Scientist: The target is a conserved domain protein from Aquificota: MKVKVSVDQDLCTACALCYDELPEVYEDRGDGIAKVKDDVGGDGAVIEGEIAERAAEISEECPSGALVTEIIEE

The starting antibody Fv, numbered sequentially along each chain, is: VH: QVQLVQSGAEVVKPGASVKVSCKASGYTFTNYFFHWVRQAPGQGLEWIGSIVYETGYPNYAQKFQGRATLTVDTSISTAYMELSRLRSDDTAVYYCTRASARDYAYMEVWGKGTTVTVSS VL: DIVMTQTPLSLSVTPGQPASISCKSSQSLLRFSGKNVLSWYLQKPGQSPQSLIYKASNRYSGVPDRFSGSGSGTDFTLKISRVEAEDVGVYYCGQGRKMPFTFGSGTKVEIK

A model of the two together, with the target as the first chain:
Amino acid sequence: MKVKVSVDQDLCTACALCYDELPEVYEDRGDGIAKVKDDVGGDGAVIEGEIAERAAEISEECPSGALVTEIIEE
Amino acid sequence: QVQLVQSGAEVVKPGASVKVSCKASGYTFTNYFFHWVRQAPGQGLEWIGSIVYETGYPNYAQKFQGRATLTVDTSISTAYMELSRLRSDDTAVYYCTRASARDYAYMEVWGKGTTVTVSS
Amino acid sequence: DIVMTQTPLSLSVTPGQPASISCKSSQSLLRFSGKNVLSWYLQKPGQSPQSLIYKASNRYSGVPDRFSGSGSGTDFTLKISRVEAEDVGVYYCGQGRKMPFTFGSGTKVEIK
């Protein structure tokens, strides 16, 4: 499974769900608002495998709709 | 101290809509979520949905998608739940609850409930 | 949807005796961080629910220490070390791991 990950920072409530649950992909940008980690590729990065599945699950759990995942079949 | 003050009881006919209000008083400085939960007579609790207070971003249980509308008016610290096309099995007490942004999944403060009776 | 199963459906307890309520979820409520997204509520007769426990074991401010929560994953327990008359009501567990949030069917606690 391949997933494109991004964060709509205007929607993020700084609830910390994503970087508390999946610190491999998400981090605090410095004020509680989430971002995709630079070493994963930053906003719009494509990730794959088990981590991609976890990111998709966490994006569904985001109560503000800030976590965006797009499943890529390739 | 945070209190959630809900609007008064409603008696409505099948097919109508109802709009319940929930005003937060006392303390309002942080991001938080309103949740709506209902309880039919003699039954358990059923989650309807949630709304982000500051942005108005809603989440709905699929059962209520298309019938429930959650809104907020931040100028008066008030959340609203509107339920349309009412049926007799929508008769229930409707609760608003509040969760902080950090603990959005935990309903910390509960309103006293608004009884909605759907009667032909 | 995550199904929450409470047992027993009712308890009749002699005052001062312990009580134990079980809550079982159809899916794990454990997040990757190790947090269990499980709450306990009490609805006293004629009242709205009040929140007792969050994160499976954390008491809210003002909740007596005779209430304790435990468990992880799919199996959770609420214990009352000494039941008092004011503890009468219906107890609910609720999960917030996945939307829609769901609740157990309740456990009615009465004094005999």

Colleague: Every structure here, and every gain, loss or tie, is computed rather than measured.

Scientist: Hypothetically, would light-chain M99K, in CDR-L3, leave this antibody worse at binding the target, or better?

Colleague: Better, by prediction. Methionine rests against target P63, whereas lysine hydrogen-bonds to the backbone of target E60, and its positive charge probably suits this acidic region. Light-chain R31 also gains a salt bridge to target E61. This variant becomes the baseline.

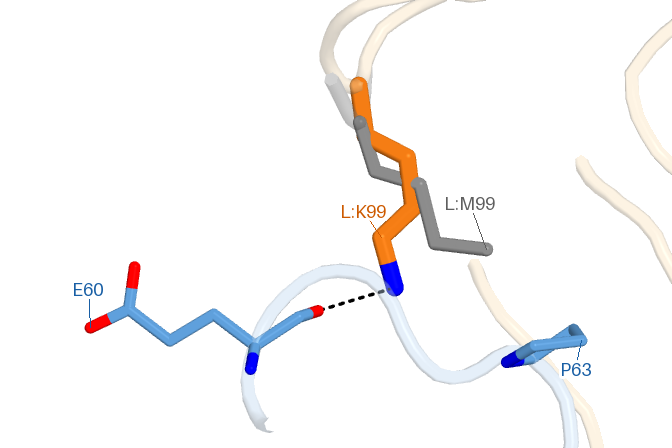
Light-chain M99K beside target E60 and P63, with the old side chain gray, the new one orange and target residues blue. The close-ups each come from a single predicted structure, whose polar contacts are dashed; the discussion ignores those that don't recur across predictions.

Scientist: Is a variant adding light-chain R31W, in CDR-L1, stronger or weaker than that baseline?

Colleague: It is predicted to be stronger. Tryptophan gives up the salt bridge but covers target I58 and E61, as well as the L17 and E21 that arginine touches. A broad ring seems to suit these hydrophobic side chains and glutamate stems. The change is kept.

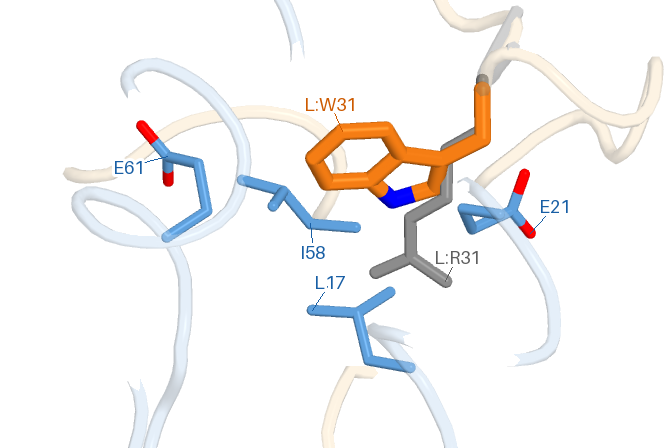
Light-chain R31W with target L17, E21, I58 and E61.

Scientist: How would neighbouring light-chain F32P alter the interaction?

Colleague: It is expected to weaken it. Phenylalanine lies against target E21, R54 and E57, and its backbone hydrogen-bonds to E21. Proline touches target E21 and P23 but has no amide hydrogen for that bond, a likely part of the cost. Phenylalanine stays.

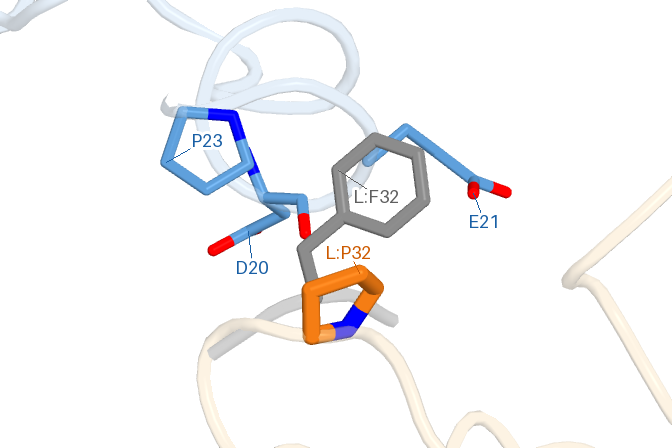
Light-chain F32P near target D20, E21 and P23, with the old binder laid onto the new pose.

Scientist: What is predicted for complex formation with heavy-chain N31S, in CDR-H1?

Colleague: It should be about unaffected. Asparagine hydrogen-bonds to the backbone of target T13, while serine only grazes that residue, so the bond appears dispensable. The baseline stands.

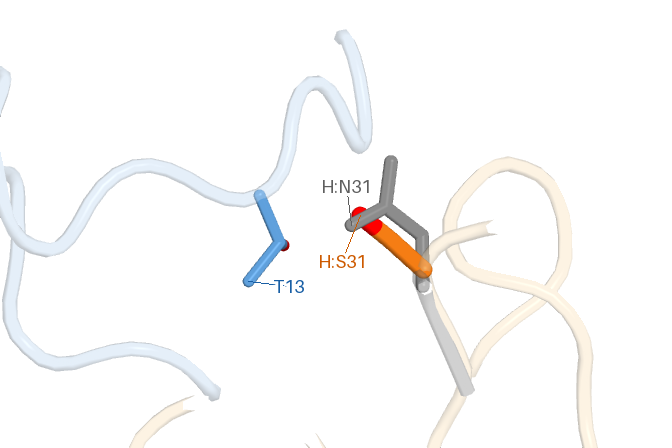
Heavy-chain N31S beside target T13.

Scientist: Would heavy-chain Y57S in CDR-H2, together with light-chain K98R in CDR-L3, give a worse binder or a better one?

Colleague: A worse one, as modelled. Arginine keeps lysine's contact with target E61 and adds a salt bridge to E57. However, tyrosine covers target S64 and G65, and serine scarcely reaches S64. The lost packing may outweigh the new bridge, though neither change is tested alone. Neither is kept.

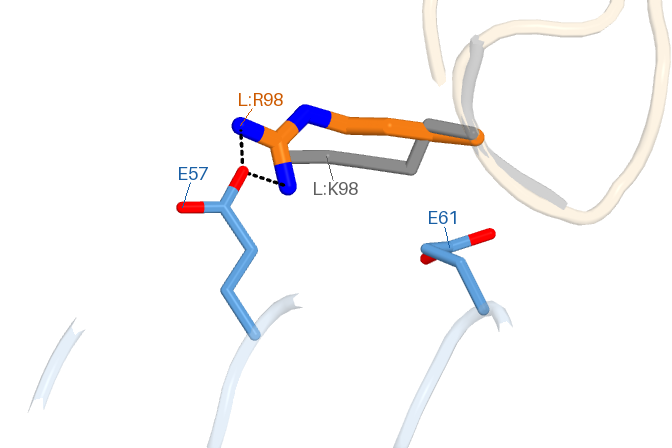
Light-chain K98R with target E57 and E61.

Scientist: Is the heavy-chain F29D variant, in CDR-H1, a stronger or weaker binder than the baseline?

Colleague: Neither, it is predicted to be about on par. Neither side chain keeps steady contact with the target, which may explain why so different a residue is tolerated. The change is not carried forward.

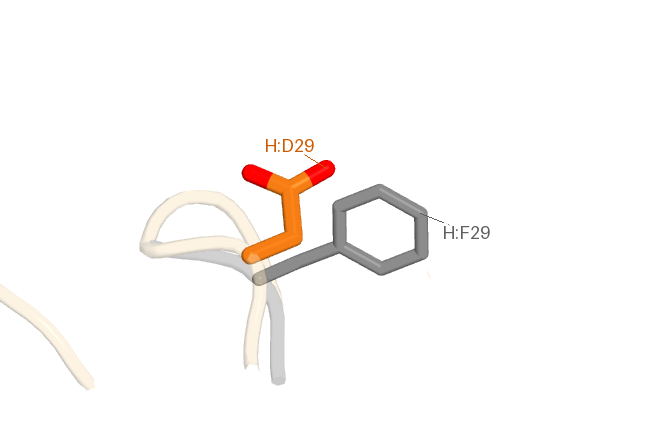
Heavy-chain F29D, with no target residue close enough to draw.

Scientist: How would light-chain R97D, in CDR-L3, affect the interaction?

Colleague: It is predicted to weaken it greatly. Arginine forms a salt bridge with target E57, and aspartate would bring a negative charge toward that acid. Losing the attraction is a plausible cause, but the variant has no reliable pose to inspect. Arginine stays.

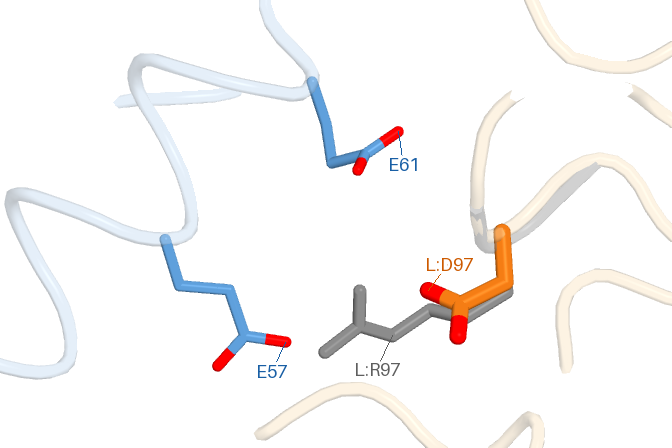
Light-chain R97D laid onto the earlier design's pose, near target E57 and E61.

Scientist: Predict the effect of light-chain W31N on complex formation.

Colleague: It is computed to be strongly disfavoured. Tryptophan spans target L17, E21, I58 and E61, a patch that small, polar asparagine probably cannot cover. The variant's placement is too uncertain to assign new contacts, and tryptophan remains.

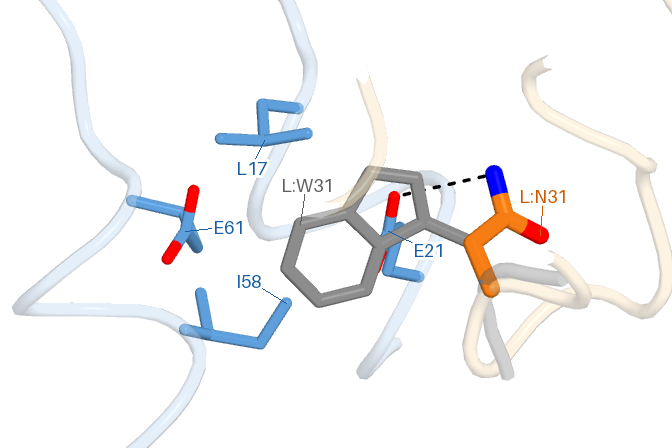
Light-chain W31N with target L17, E21, I58 and E61.

Scientist: Would heavy-chain F33Y in CDR-H1, plus heavy-chain A105Y in CDR-H3, make a better or worse binder?

Colleague: A better one, by prediction. At heavy-chain 33, tyrosine keeps phenylalanine's contact with target P63 and adds packing and a hydrogen bond to T13. At heavy-chain 105, where alanine makes no lasting contact, tyrosine reaches target L17 and hydrogen-bonds to the E61 backbone. Light-chain K99 also trades its bond to the backbone of target E60 for one to that of C62. Either tyrosine, or both, could account for the gain, and both join the baseline.

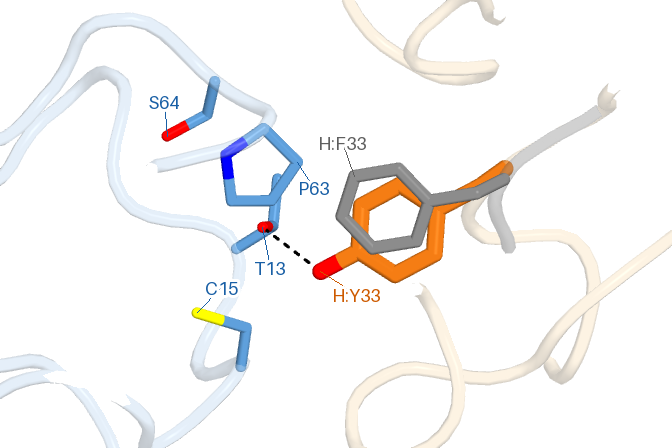
Heavy-chain F33Y with target T13, C15, P63 and S64.

Scientist: Is the light-chain F32Y variant stronger or weaker than this new baseline?

Colleague: Its predicted binding is much the same. Both residues contact target E21, R54 and I58 and make the backbone bond to E21. The hydroxyl adds a hydrogen bond to target E57, perhaps only repaying the cost of leaving water. The baseline keeps phenylalanine.

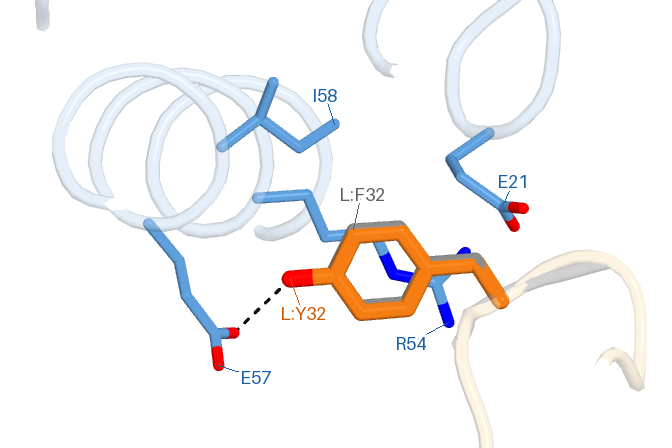
Light-chain F32Y with target E21, R54, E57 and I58.

Scientist: How would heavy-chain Y33R with light-chain F32L alter the interaction?

Colleague: They are expected to weaken it sharply. Two rings go at once, one from target T13 and P63, the other from target E21, R54 and I58. No dependable pose emerges, and the loss cannot be pinned on either change. Both are dropped.

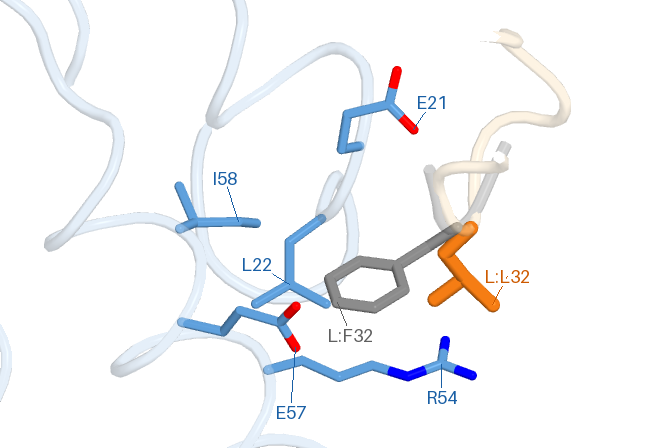
Light-chain F32L laid onto the earlier design's pose, near target E21, R54, E57 and I58.

Scientist: What does heavy-chain Y33L alone do to complex formation?

Colleague: It is predicted to disfavour it. Leucine still meets target P63 but loses tyrosine's packing and hydrogen bond with T13. Heavy-chain Y105 also loses its hold on target L17 and E61, so the ring may help seat the surrounding interface. Tyrosine stays.

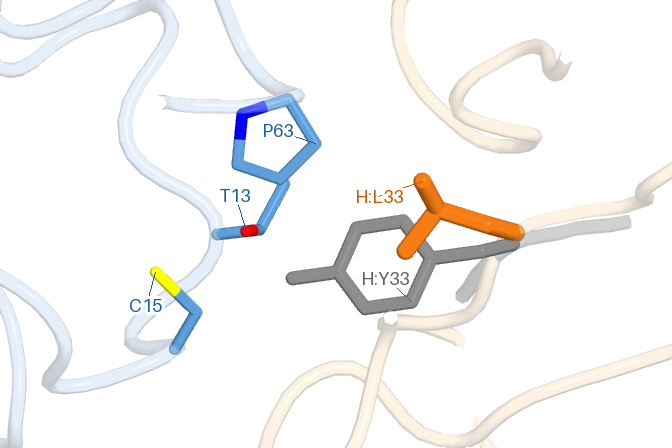
Heavy-chain Y33L with target T13, C15 and P63.

Scientist: With light-chain R97G, would the antibody be better at binding the target, or worse?

Colleague: Far worse, as modelled. The salt bridge to target E57 disappears, glycine makes no stable contact, and light-chain W31 loses touch with target E57 and I58. Since both glycine and aspartate fare badly, losing arginine seems costly even without charge repulsion. The baseline is unchanged.

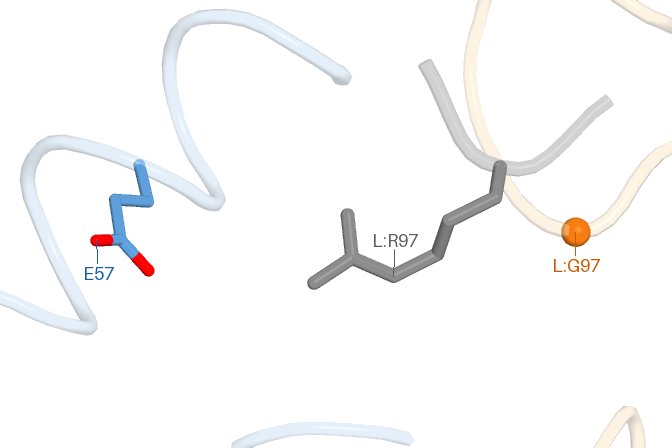
Light-chain R97G beside target E57.

Scientist: Is the light-chain K99V variant a stronger or weaker binder?

Colleague: Much weaker, the prediction says. Valine keeps the hydrogen bond from its own backbone to target E61, but loses lysine's packing on E61 and its bond to the C62 backbone. A long side chain ending in a hydrogen-bond donor appears to matter, so lysine remains.

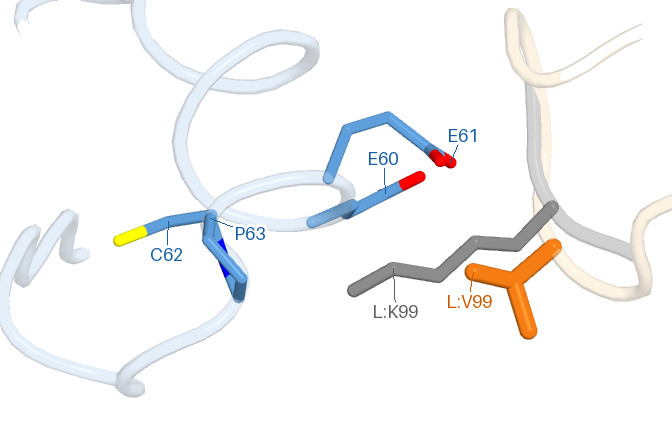
Light-chain K99V with target E60, E61, C62 and P63.

Scientist: How would light-chain W31R and F32R together affect the interaction?

Colleague: They are predicted to weaken it greatly. Light-chain R31 forms a salt bridge with target D20, and light-chain R32 with target E24. Yet both rings' contacts with target I58 vanish, and the second arginine sits near the like charge of target R54. New charge pairs apparently cannot replace that packing, and neither change is kept.

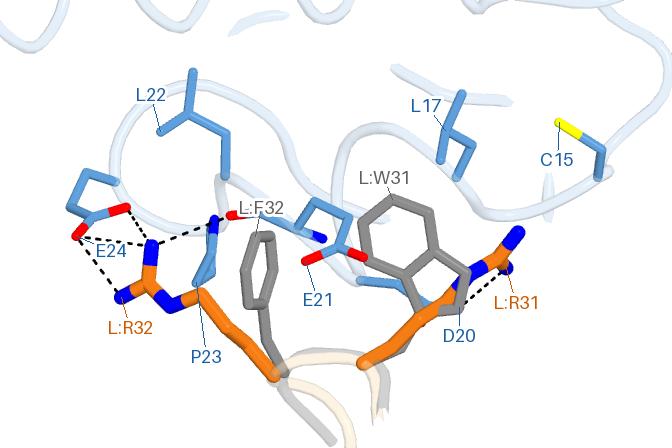
Light-chain W31R and F32R near target L17, D20, E21, P23 and E24, with the old binder laid onto the new pose.

Scientist: Predict the effect of light-chain W31R with light-chain K99M on complex formation.

Colleague: It is computed to be heavily disfavoured. Arginine makes salt bridges to target E21 and E61 but gives up tryptophan's packing on L17, E57 and I58. Methionine returns to target P63, without the bonds to E61 and C62. This undoes two changes that each helped earlier, and the baseline stands.

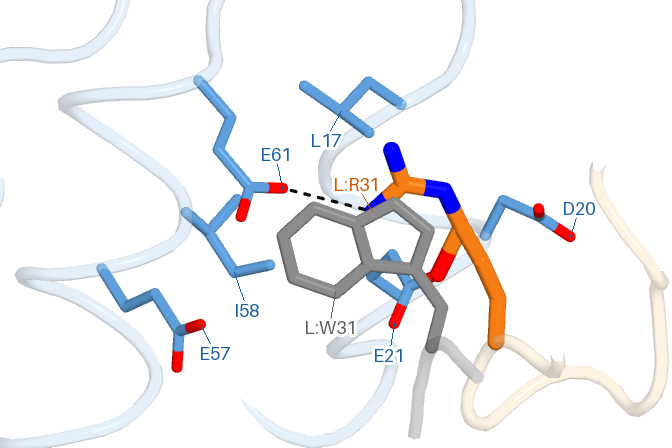
Light-chain W31R with target L17, D20, E21, E57, I58 and E61.

Scientist: Which design is best overall?

Colleague: The one carrying light-chain R31W and M99K with heavy-chain F33Y and A105Y. It is predicted to bind far better than the start, and its interface is confidently modelled: VH: QVQLVQSGAEVVKPGASVKVSCKASGYTFTNYYFHWVRQAPGQGLEWIGSIVYETGYPNYAQKFQGRATLTVDTSISTAYMELSRLRSDDTAVYYCTRASARDYYYMEVWGKGTTVTVSS VL: DIVMTQTPLSLSVTPGQPASISCKSSQSLLWFSGKNVLSWYLQKPGQSPQSLIYKASNRYSGVPDRFSGSGSGTDFTLKISRVEAEDVGVYYCGQGRKKPFTFGSGTKVEIK

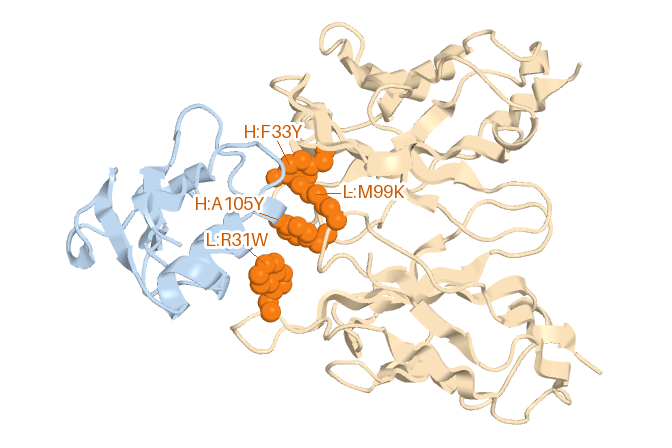
The whole final complex, with the target pale blue, the binder pale orange and side chains that differ from the start as orange spheres.

Scientist: So what does this target want from a binder?

Colleague: The predictions favour aromatic rings against its helices: tryptophan at light-chain 31, over target L17, I58 and the nearby glutamates, and phenylalanine or tyrosine at light-chain 32, with a backbone able to bond to target E21. They also favour long basic side chains in particular places, with light-chain R97 pairing with target E57 and light-chain K99 reaching target E61 and C62. Light-chain S33 and K35 hold target E21 too, though no variant tests them.

Along the target's loops, the favoured design uses tyrosines. Heavy-chain Y33 meets target T13 and P63, and heavy-chain Y57 covers target S64 and G65, while heavy-chain Y105 reaches the helical target residues L17 and E61. The separate worth of those last two tyrosines is unresolved.

The predictions argue against proline at light-chain 32, smaller residues in place of the contacting rings, and removing the basic side chains at light-chain 97 or 99. Acidic as this surface is, they also disfavour trading aromatic packing for extra salt bridges.